The target is a histidine phosphatase family protein from Cyanobacteriota.

Target sequence: MLDSPFLQGESMGQRIIYLVRHGHAAYADTEPKDRHGYLTEIGQQQAHLTAQRLAKLPIAAIHHSDLGRSLETARILAAPFPDLTPQPTPLLRECVPCLPTRGWFREISPERLQESKIQADQALTQFFRATETEADEQHDVLICHGNIIRYLVCCVLQVSPEAWDNTTMYNCGISEVLIKQTGEMRLISHNDTGHLPHAMRTFL

Starting nanobody, numbered sequentially along the chain: QLQLVESGGGLVQAGGSLRLSCTASGSVLIIGWFRQGPGKEREFVAFINYGDDITYYADSVKGRFTISRDNAKNTLYLQMNSLKSEDTAVYYCAASRDDDGTDIVWGKGTRVTVSS

Predicted complex (target, then binder):
């Protein structure tokens, strides 16, 4: 009773996840590293502005998709954090984890859809976890892709995964999620581009 | 605005081959082919996702059709071999202007007629 954390101003254990979509990319097939996209000049500028936005936060970890466009974004975003080593993972690759109600991806095979769902659900399990102790506050950056971010946001909101198709995600947009010590998840914001000039709102 | 221009359609005898081209006016992530046969709904043929370099084919064309690209010309190709009368259709190039495939641009189509 006398030792209430709220009366003493102590922080509660929590995790803040910053889901960042890679910068604007081009898809030339001239080099193996370029097979999975590389950042355009605008994409590099977007990533630099995003690094500036994140630089004052107490970032403890950076994870990223191992696809070229995300790797390049991660390299730029990590510049303010010289003590961090960005960690690549295939779990954050682009995928289609739920059949869309409209558009191009309606033609995806059931096998690809299931593989995507397994991948995205594993990413949710691995990264959207409470901290190890109640004393911890941890800020993690996850650099990934438009479809997987929108699916994960639907999972946070506990809405039908089909709703992912009704949202959008700009290049270097930021979606922010709070994970409480109880495991409860809350969406703080989705697709925030307040750090980007309006002319830099791109989708590729 | 992204534009897609198809070419290469024509009349061909069953068992023959034909190559379709689709030139895009800008960068694309997902691009492919659909077709619409006489009195039928438009159906998927093949597409490629440049972001993961994975190609997809409808079961009806697997082993006979091959999708490929020329990045210098921003052009997608559909090589159609062992053509059958049921391949007769208007073939449409389609591309997504976004990474979720909901903002789709369609070409005007190119006609392929396979005579028996």
């Amino acid at each position: 009773m006398l030792d209430s954390p709220f009366l003493q101003g102590e922080s509660m254990g929590q995790r803040i996840i910053y889901l960042v979509r890679h910068g604007h990319a081009a898809y030339a097939d001239t080099e193996p590293k370029d097979r999975h996209g590389y950042l355009t000049e605008i994409g590099q500028q977007q990533a630099h502005l995003t690094a500036q936005r994140l630089a004052k936060l107490p970032i403890a970890a950076i994870h990223h998709s191992d696809l070229g466009r995300s790797l390049e974004t991660a390299r730029i975003l990590a510049a303010p954090f010289p003590d961090l080593t960005p960690q690549p993972t295939p779990l954050l690759r682009e995928c289609v984890p739920c059949l869309p109600t409209r558009g191009w991806f309606r033609e995806i095979s059931p096998e690809r859809l299931q593989e995507s769902k397994i991948q995205a659900d594993q990413a949710l399990t691995q990264f959207f976890r409470a901290t190890e102790t109640e004393a911890d506050e941890q800020h993690d950056v996850l650099i990934c892709h438009g479809n997987i971010i929108r699916y994960l946001v639907c999972c946070v909101l506990q809405v039908s995964p089909e709703a992912w198709d009704n949202t959008t995600m700009y290049n270097c947009g930021i979606s922010e999620v709070l994970i409480k010590q109880t495991g409860e998840m809350r969406l703080i914001s989705h697709n925030d581009t307040g750090h980007l000039p309006h002319a830099m709102r791109t989708f590729l | 605005q992204l534009q897609l221009v198809e070419s290469g359609g024509g009349l061909v005898q069953a068992g023959g081959s034909l190559r379709l081209s689709c030139t895009a006016s800008g960068s694309v992530l997902i691009i492919g082919w659909f077709r619409q046969g006489p009195g039928k709904e438009r159906e998927f043929v093949a597409f490629i996702n440049y972001g993961d370099d994975i190609t997809y084919y409808a079961d009806s064309v697997k082993g006979r059709f091959t999708i490929s690209r020329d990045n210098a010309k921003n052009t997608l190709y559909l090589q159609m071999n062992s053509l059958k009368s049921e391949d007769t259709a208007v073939y449409y190039c389609a591309a997504s202007r976004d990474d979720d495939g909901t903002d789709i641009v369609w070409g005007k189509g190119t006609r392929v007629t396979v005579s028996s």

All structures and binding outcomes described here are computational estimates, and none has been measured.

The first design changes S to D at binder position 27 and is predicted to bind far more weakly than the start, which remains the incumbent (the best design so far). S27 lightly touches target A26, Y27 and L204, whereas the variant has no reliably modelled binding mode. A charge may be poorly tolerated beside these largely nonpolar residues.

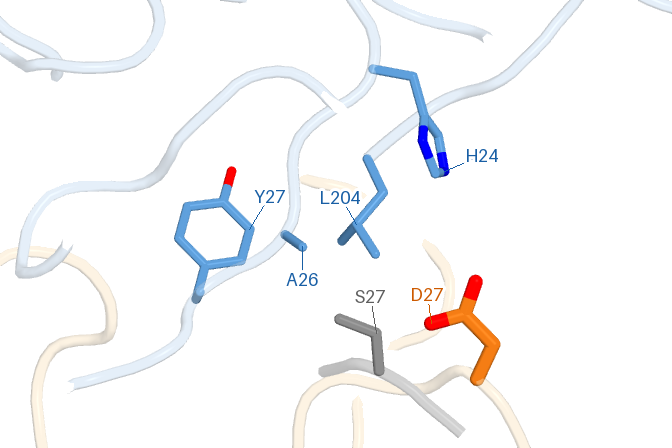
S to D at position 27, overlaid on the incumbent's pose near target A26, Y27 and L204, with the old side chain gray, the new one orange and target residues blue. Throughout, dashed lines are the polar contacts of just the one model drawn; the text goes by what most predictions agree on, which may be fewer bonds.

Changing G to W at position 101 is expected to reduce affinity sharply. The glycine backbone hydrogen-bonds to the backbone of target W104. The variant cannot be placed with confidence, perhaps because an indole obstructs such a close approach.

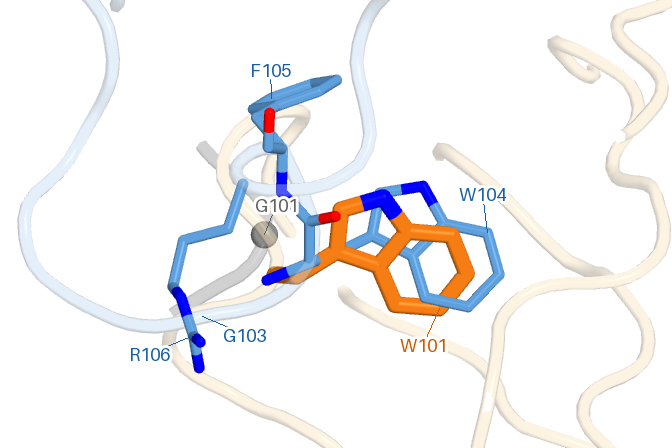
G to W at position 101, overlaid on the incumbent's pose near target G103, W104 and F105.

With G to M at position 32, the design comes out far behind in the prediction. G32 just grazes target W104, and methionine leaves the complex uncertain. The absence of a side chain here may be what makes room for that tryptophan.

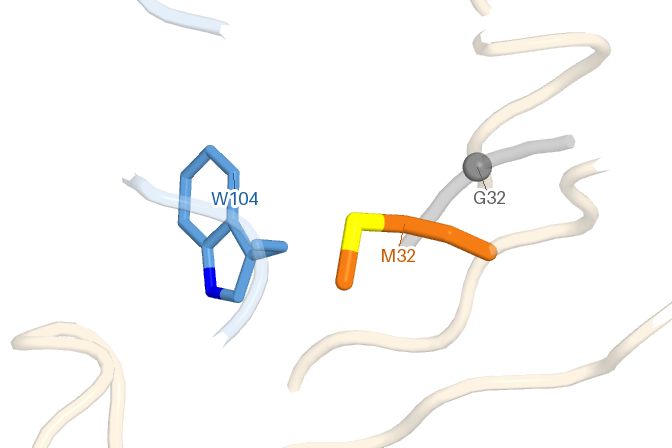
G to M at position 32, beside target W104.

The next design pairs S to G at position 27 with I to W at position 104 and is expected to be a much weaker binder. In the incumbent, S27 skims target A26, Y27 and L204, while binder I104 rests against target W104. No dependable pose emerges for the variant, and the effects of the two changes cannot be separated.

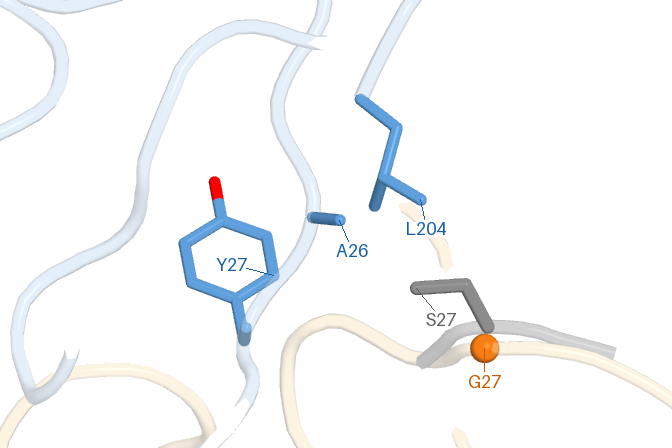
S to G at position 27, overlaid on the incumbent's pose near target A26, Y27 and L204.

A change of I to V at position 30 is predicted to be very harmful. I30 packs against target W104 and F105, and the valine variant finds no convincing placement. Valine is only one carbon smaller, which suggests that this aromatic pair needs the full reach of isoleucine.

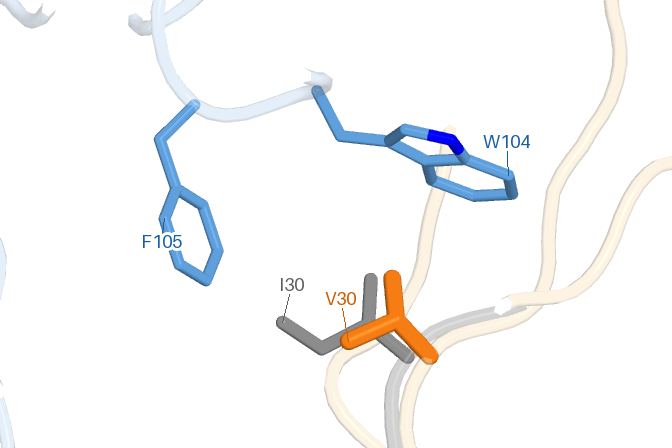
I to V at position 30, with target W104 and F105.

The design carrying D to H at position 53 is predicted to bind much more weakly. D53 forms a salt bridge with target R35 while lying near the like charge of target D29. Histidine gives no trustworthy complex, so the bridge plausibly matters more than any relief from repulsion.

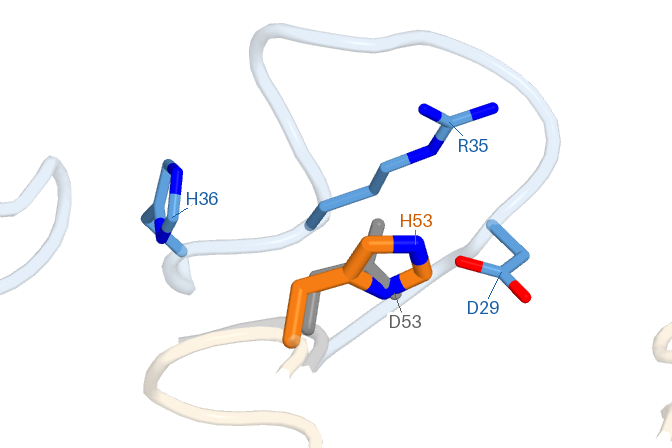
D to H at position 53, near target D29, R35 and H36.

Together, L to Y at position 29 and G to H at position 101 put the design far behind in the prediction. L29 lies against target Y27, and G101 makes its backbone bond with target W104, but the variant's contacts are unresolved. The result echoes the earlier enlargement of position 101, although either change could be responsible.

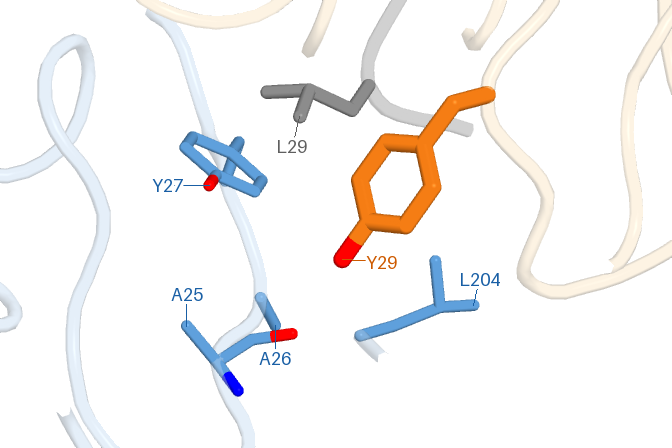
L to Y at position 29, near target A26, Y27 and L204.

Changing D to F at position 100 is expected to enhance affinity greatly, and this design becomes the incumbent. D100 forms a salt bridge with target R150 but also sits close to target D165. Phenylalanine keeps the packing against R150 without the charge, probably trading mixed electrostatics for a broader contact surface. Elsewhere, binder D53 gains a hydrogen bond to target H36, and binder Y56 meets target F105. There are apparent costs too: binder D52 loses its salt bridge to target R112, binder N71 leaves target A28, and binder R69 approaches the like charge of target R35.

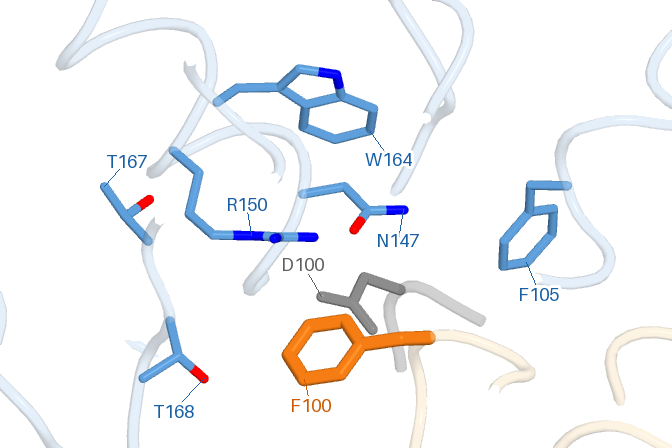
D to F at position 100, with target N147, R150 and T168 among the surrounding residues.

On this background, L to A at position 29 gives a design predicted to bind more tightly, and the change is carried forward. Leucine contacts target Y27 and L204, whereas alanine retains only Y27. Binder D99 now packs against target L204, and binder F100 adds target R21 and G146. The smaller side chain may let the loop bearing these two binder residues settle closer.

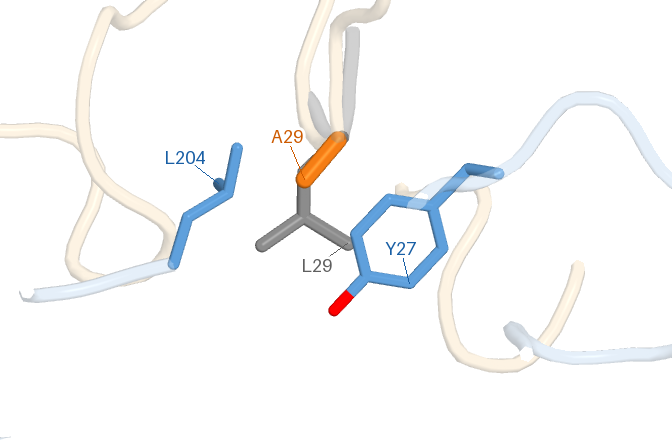
L to A at position 29, with target Y27 and L204.

Combining I to S at position 54 with D to T at position 98 comes out ahead in the prediction, making a new incumbent. Position 54 goes from packing against target R112 to merely brushing it. Position 98 stays in slight contact with target F203 and L204 and now also grazes target R21. Binder D52 gains packing with target L67, binder S96 with target W104, and the backbone of binder T55 hydrogen-bonds to target R112, although binder D99 loses its packing with target L204. The benefit may lie in these neighbouring adjustments, and neither change can be credited alone.

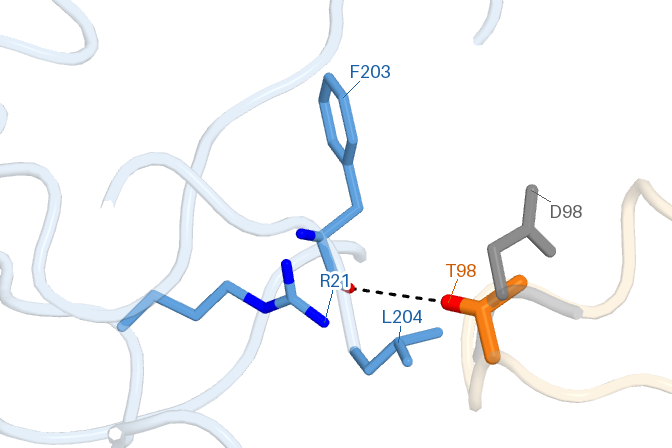
D to T at position 98, near target R21, F203 and L204.

A change of G to R at position 32 is predicted to be strongly harmful. Glycine makes only marginal contact with target W104, and arginine leaves no reliable pose. As with methionine, lack of room for a long side chain is a likely explanation.

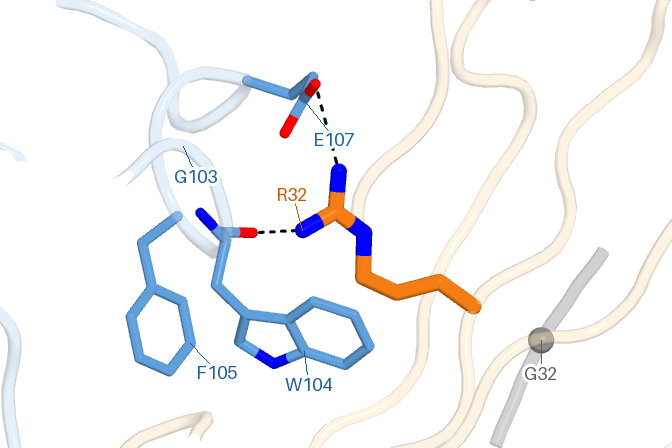
G to R at position 32, near target W104, F105 and E107.

The design with T to V at position 98 is expected to be a far weaker binder. T98 only skirts target R21, F203 and L204, yet the variant cannot be confidently positioned. Given the similar size of the two side chains, the hydroxyl may matter, but these light contacts do not explain so large an effect.

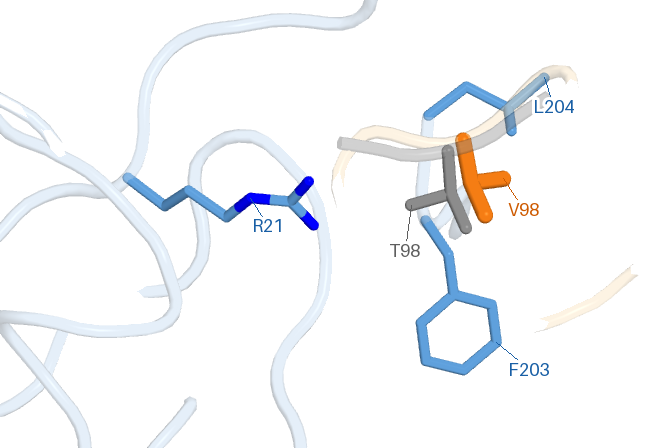
T to V at position 98, overlaid on the incumbent's pose near target R21, F203 and L204.

Changing I to Y at position 31 along with G to D at position 51 is expected to reduce affinity greatly. Position 31 grazes target W104 both before and after. The backbone hydrogen bond at position 51 switches from target R69 to target H36, and the new aspartate forms a salt bridge with that arginine. Binder D52 regains its bridge to target R112 but leaves target L67, while binder D53 and T55 lose their hydrogen bonds to target H36 and R112, respectively. The added salt bridges apparently fail to offset the rearrangement, though neither change is tested alone.

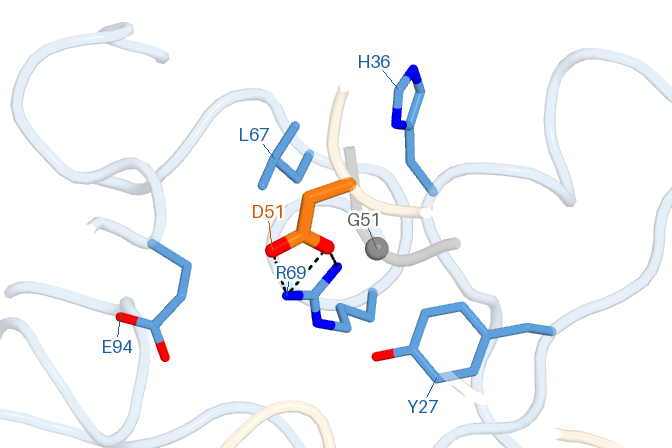
G to D at position 51, near target H36, L67 and R69.

With D to V at position 52 and T to E at position 55, the design falls far behind in the prediction. Position 52 shifts its packing from target L67 to E94, and binder E55 has no stable contact to replace the backbone bond to target R112. Binder S27 loses a hydrogen bond to the backbone of target Y27, binder A29 loses its packing there, and binder D53 loses its bond to target H36. Such scattered losses suggest that the whole binder shifts.

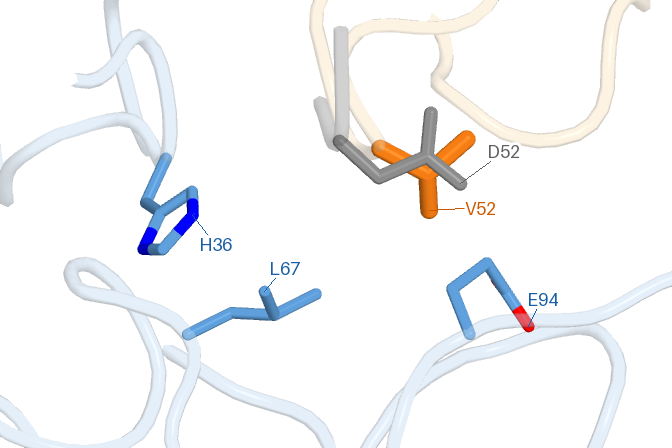
D to V at position 52, with target H36, L67 and E94.

The design bearing F to Y at position 47 is predicted to bind more weakly. Phenylalanine lies against target W104, F105 and E107, while tyrosine keeps only W104. Binder S96 exchanges packing for a hydrogen bond with that tryptophan, binder Y56 leaves target F105, and binder T55 loses its bond to target R112. The added hydroxyl seems to disturb a closely fitted aromatic cluster.

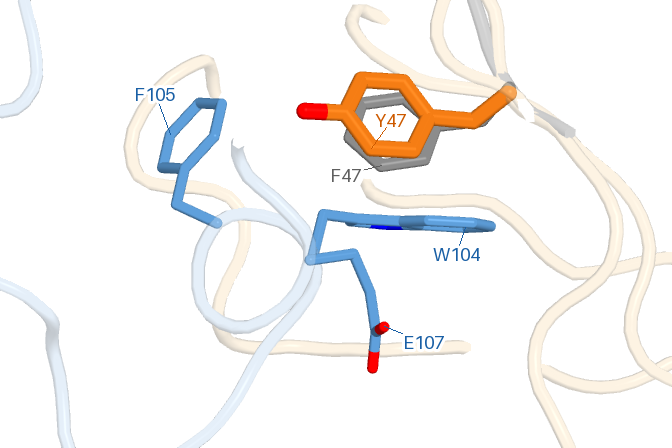
F to Y at position 47, with target W104, F105 and E107.

Pairing S to E at position 96 with G to P at position 101 is predicted to be highly harmful. Both original residues engage target W104, serine by packing and glycine through its backbone, and the variant yields no credible complex. Glutamate could crowd the indole, or proline could disrupt the backbone pairing, since it restricts the chain and lacks an amide hydrogen.

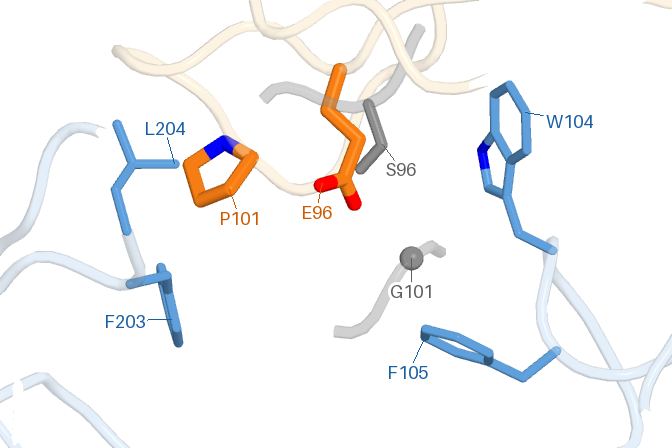
S to E at position 96 and G to P at position 101, overlaid on the incumbent's pose near target W104, F105, F203 and L204.

A design with G to Y at position 51 and A to W at position 95 is expected to be a much weaker binder. The G51 backbone bonds to target R69, and A95 lightly touches target W104. The variant's placement is uncertain, and either large ring might overfill a site suited to a small residue.

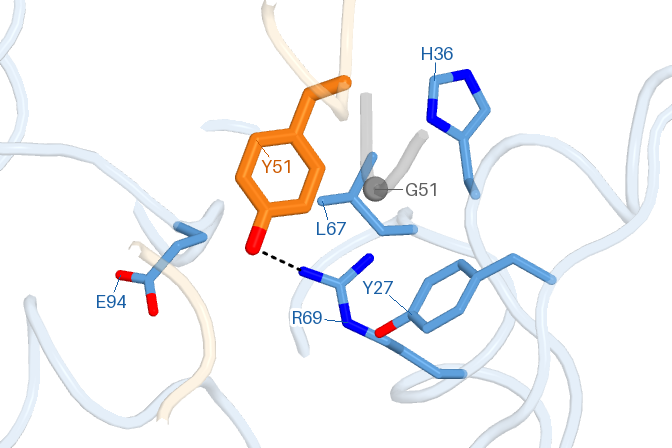
G to Y at position 51, near target Y27, H36, L67 and R69.

Changing T to I at position 98 is expected to reduce affinity severely. Threonine's faint contacts with target R21, F203 and L204 give way to an unresolved binding mode. Valine behaves similarly, whereas aspartate and threonine both support a modelled complex, so the position may require polarity.

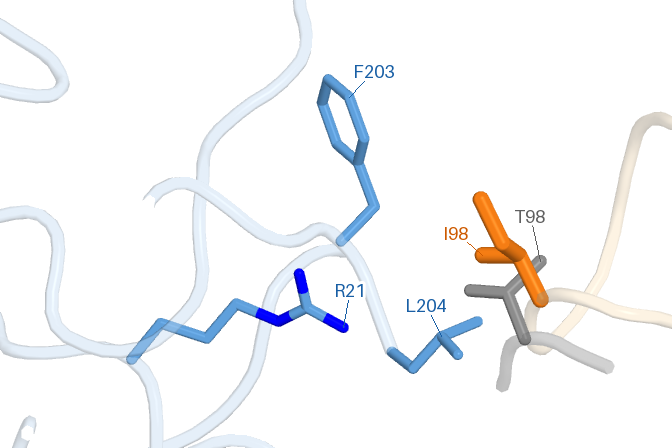
T to I at position 98, overlaid on the incumbent's pose near target R21, F203 and L204.

The best design overall carries L to A at position 29, I to S at position 54, D to T at position 98 and D to F at position 100. Its interface is confidently modelled, and it is predicted to bind far more tightly than the start.

Final sequence: QLQLVESGGGLVQAGGSLRLSCTASGSVAIIGWFRQGPGKEREFVAFINYGDDSTYYADSVKGRFTISRDNAKNTLYLQMNSLKSEDTAVYYCAASRTDFGTDIVWGKGTRVTVSS

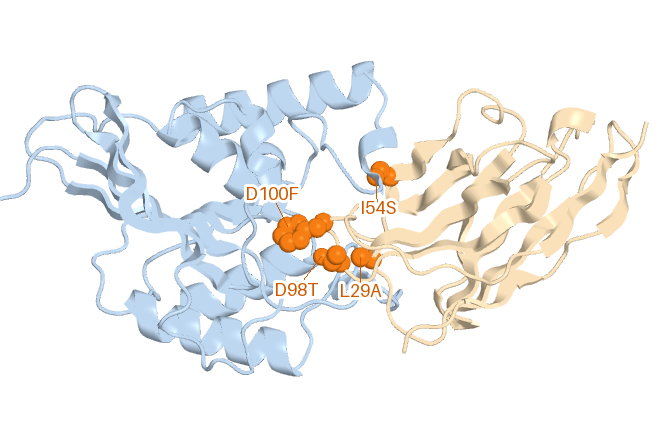
The whole final complex, with the target pale blue, the binder pale orange and side chains that differ from the start as orange spheres.

The predictions favor a binder that fits a largely nonpolar surface around target W104 and F105. Binder I30 and F47 contact both rings, F34, A94, S96 and I104 meet the tryptophan, and Y56 meets the phenylalanine. Even valine at position 30 or tyrosine at position 47 is disfavored. Glycine is preferred over the replacements tried at position 32, where it seems to leave space, and at position 101, where it pairs with the target backbone.

Around this core, the favored model has binder D53 bridging to target R35, binder D99 bridging to target R21 and R69, and the backbones of binder G51 and T55 bonding to target R69 and R112. Binder S27, A29 and Y50 hold target Y27. The predictions prefer alanine to leucine at position 29, phenylalanine to aspartate at position 100, and polar threonine to valine or isoleucine at position 98. They argue against an acid at position 27, against bulk at the interface glycines, and against assuming that an extra salt bridge improves a design.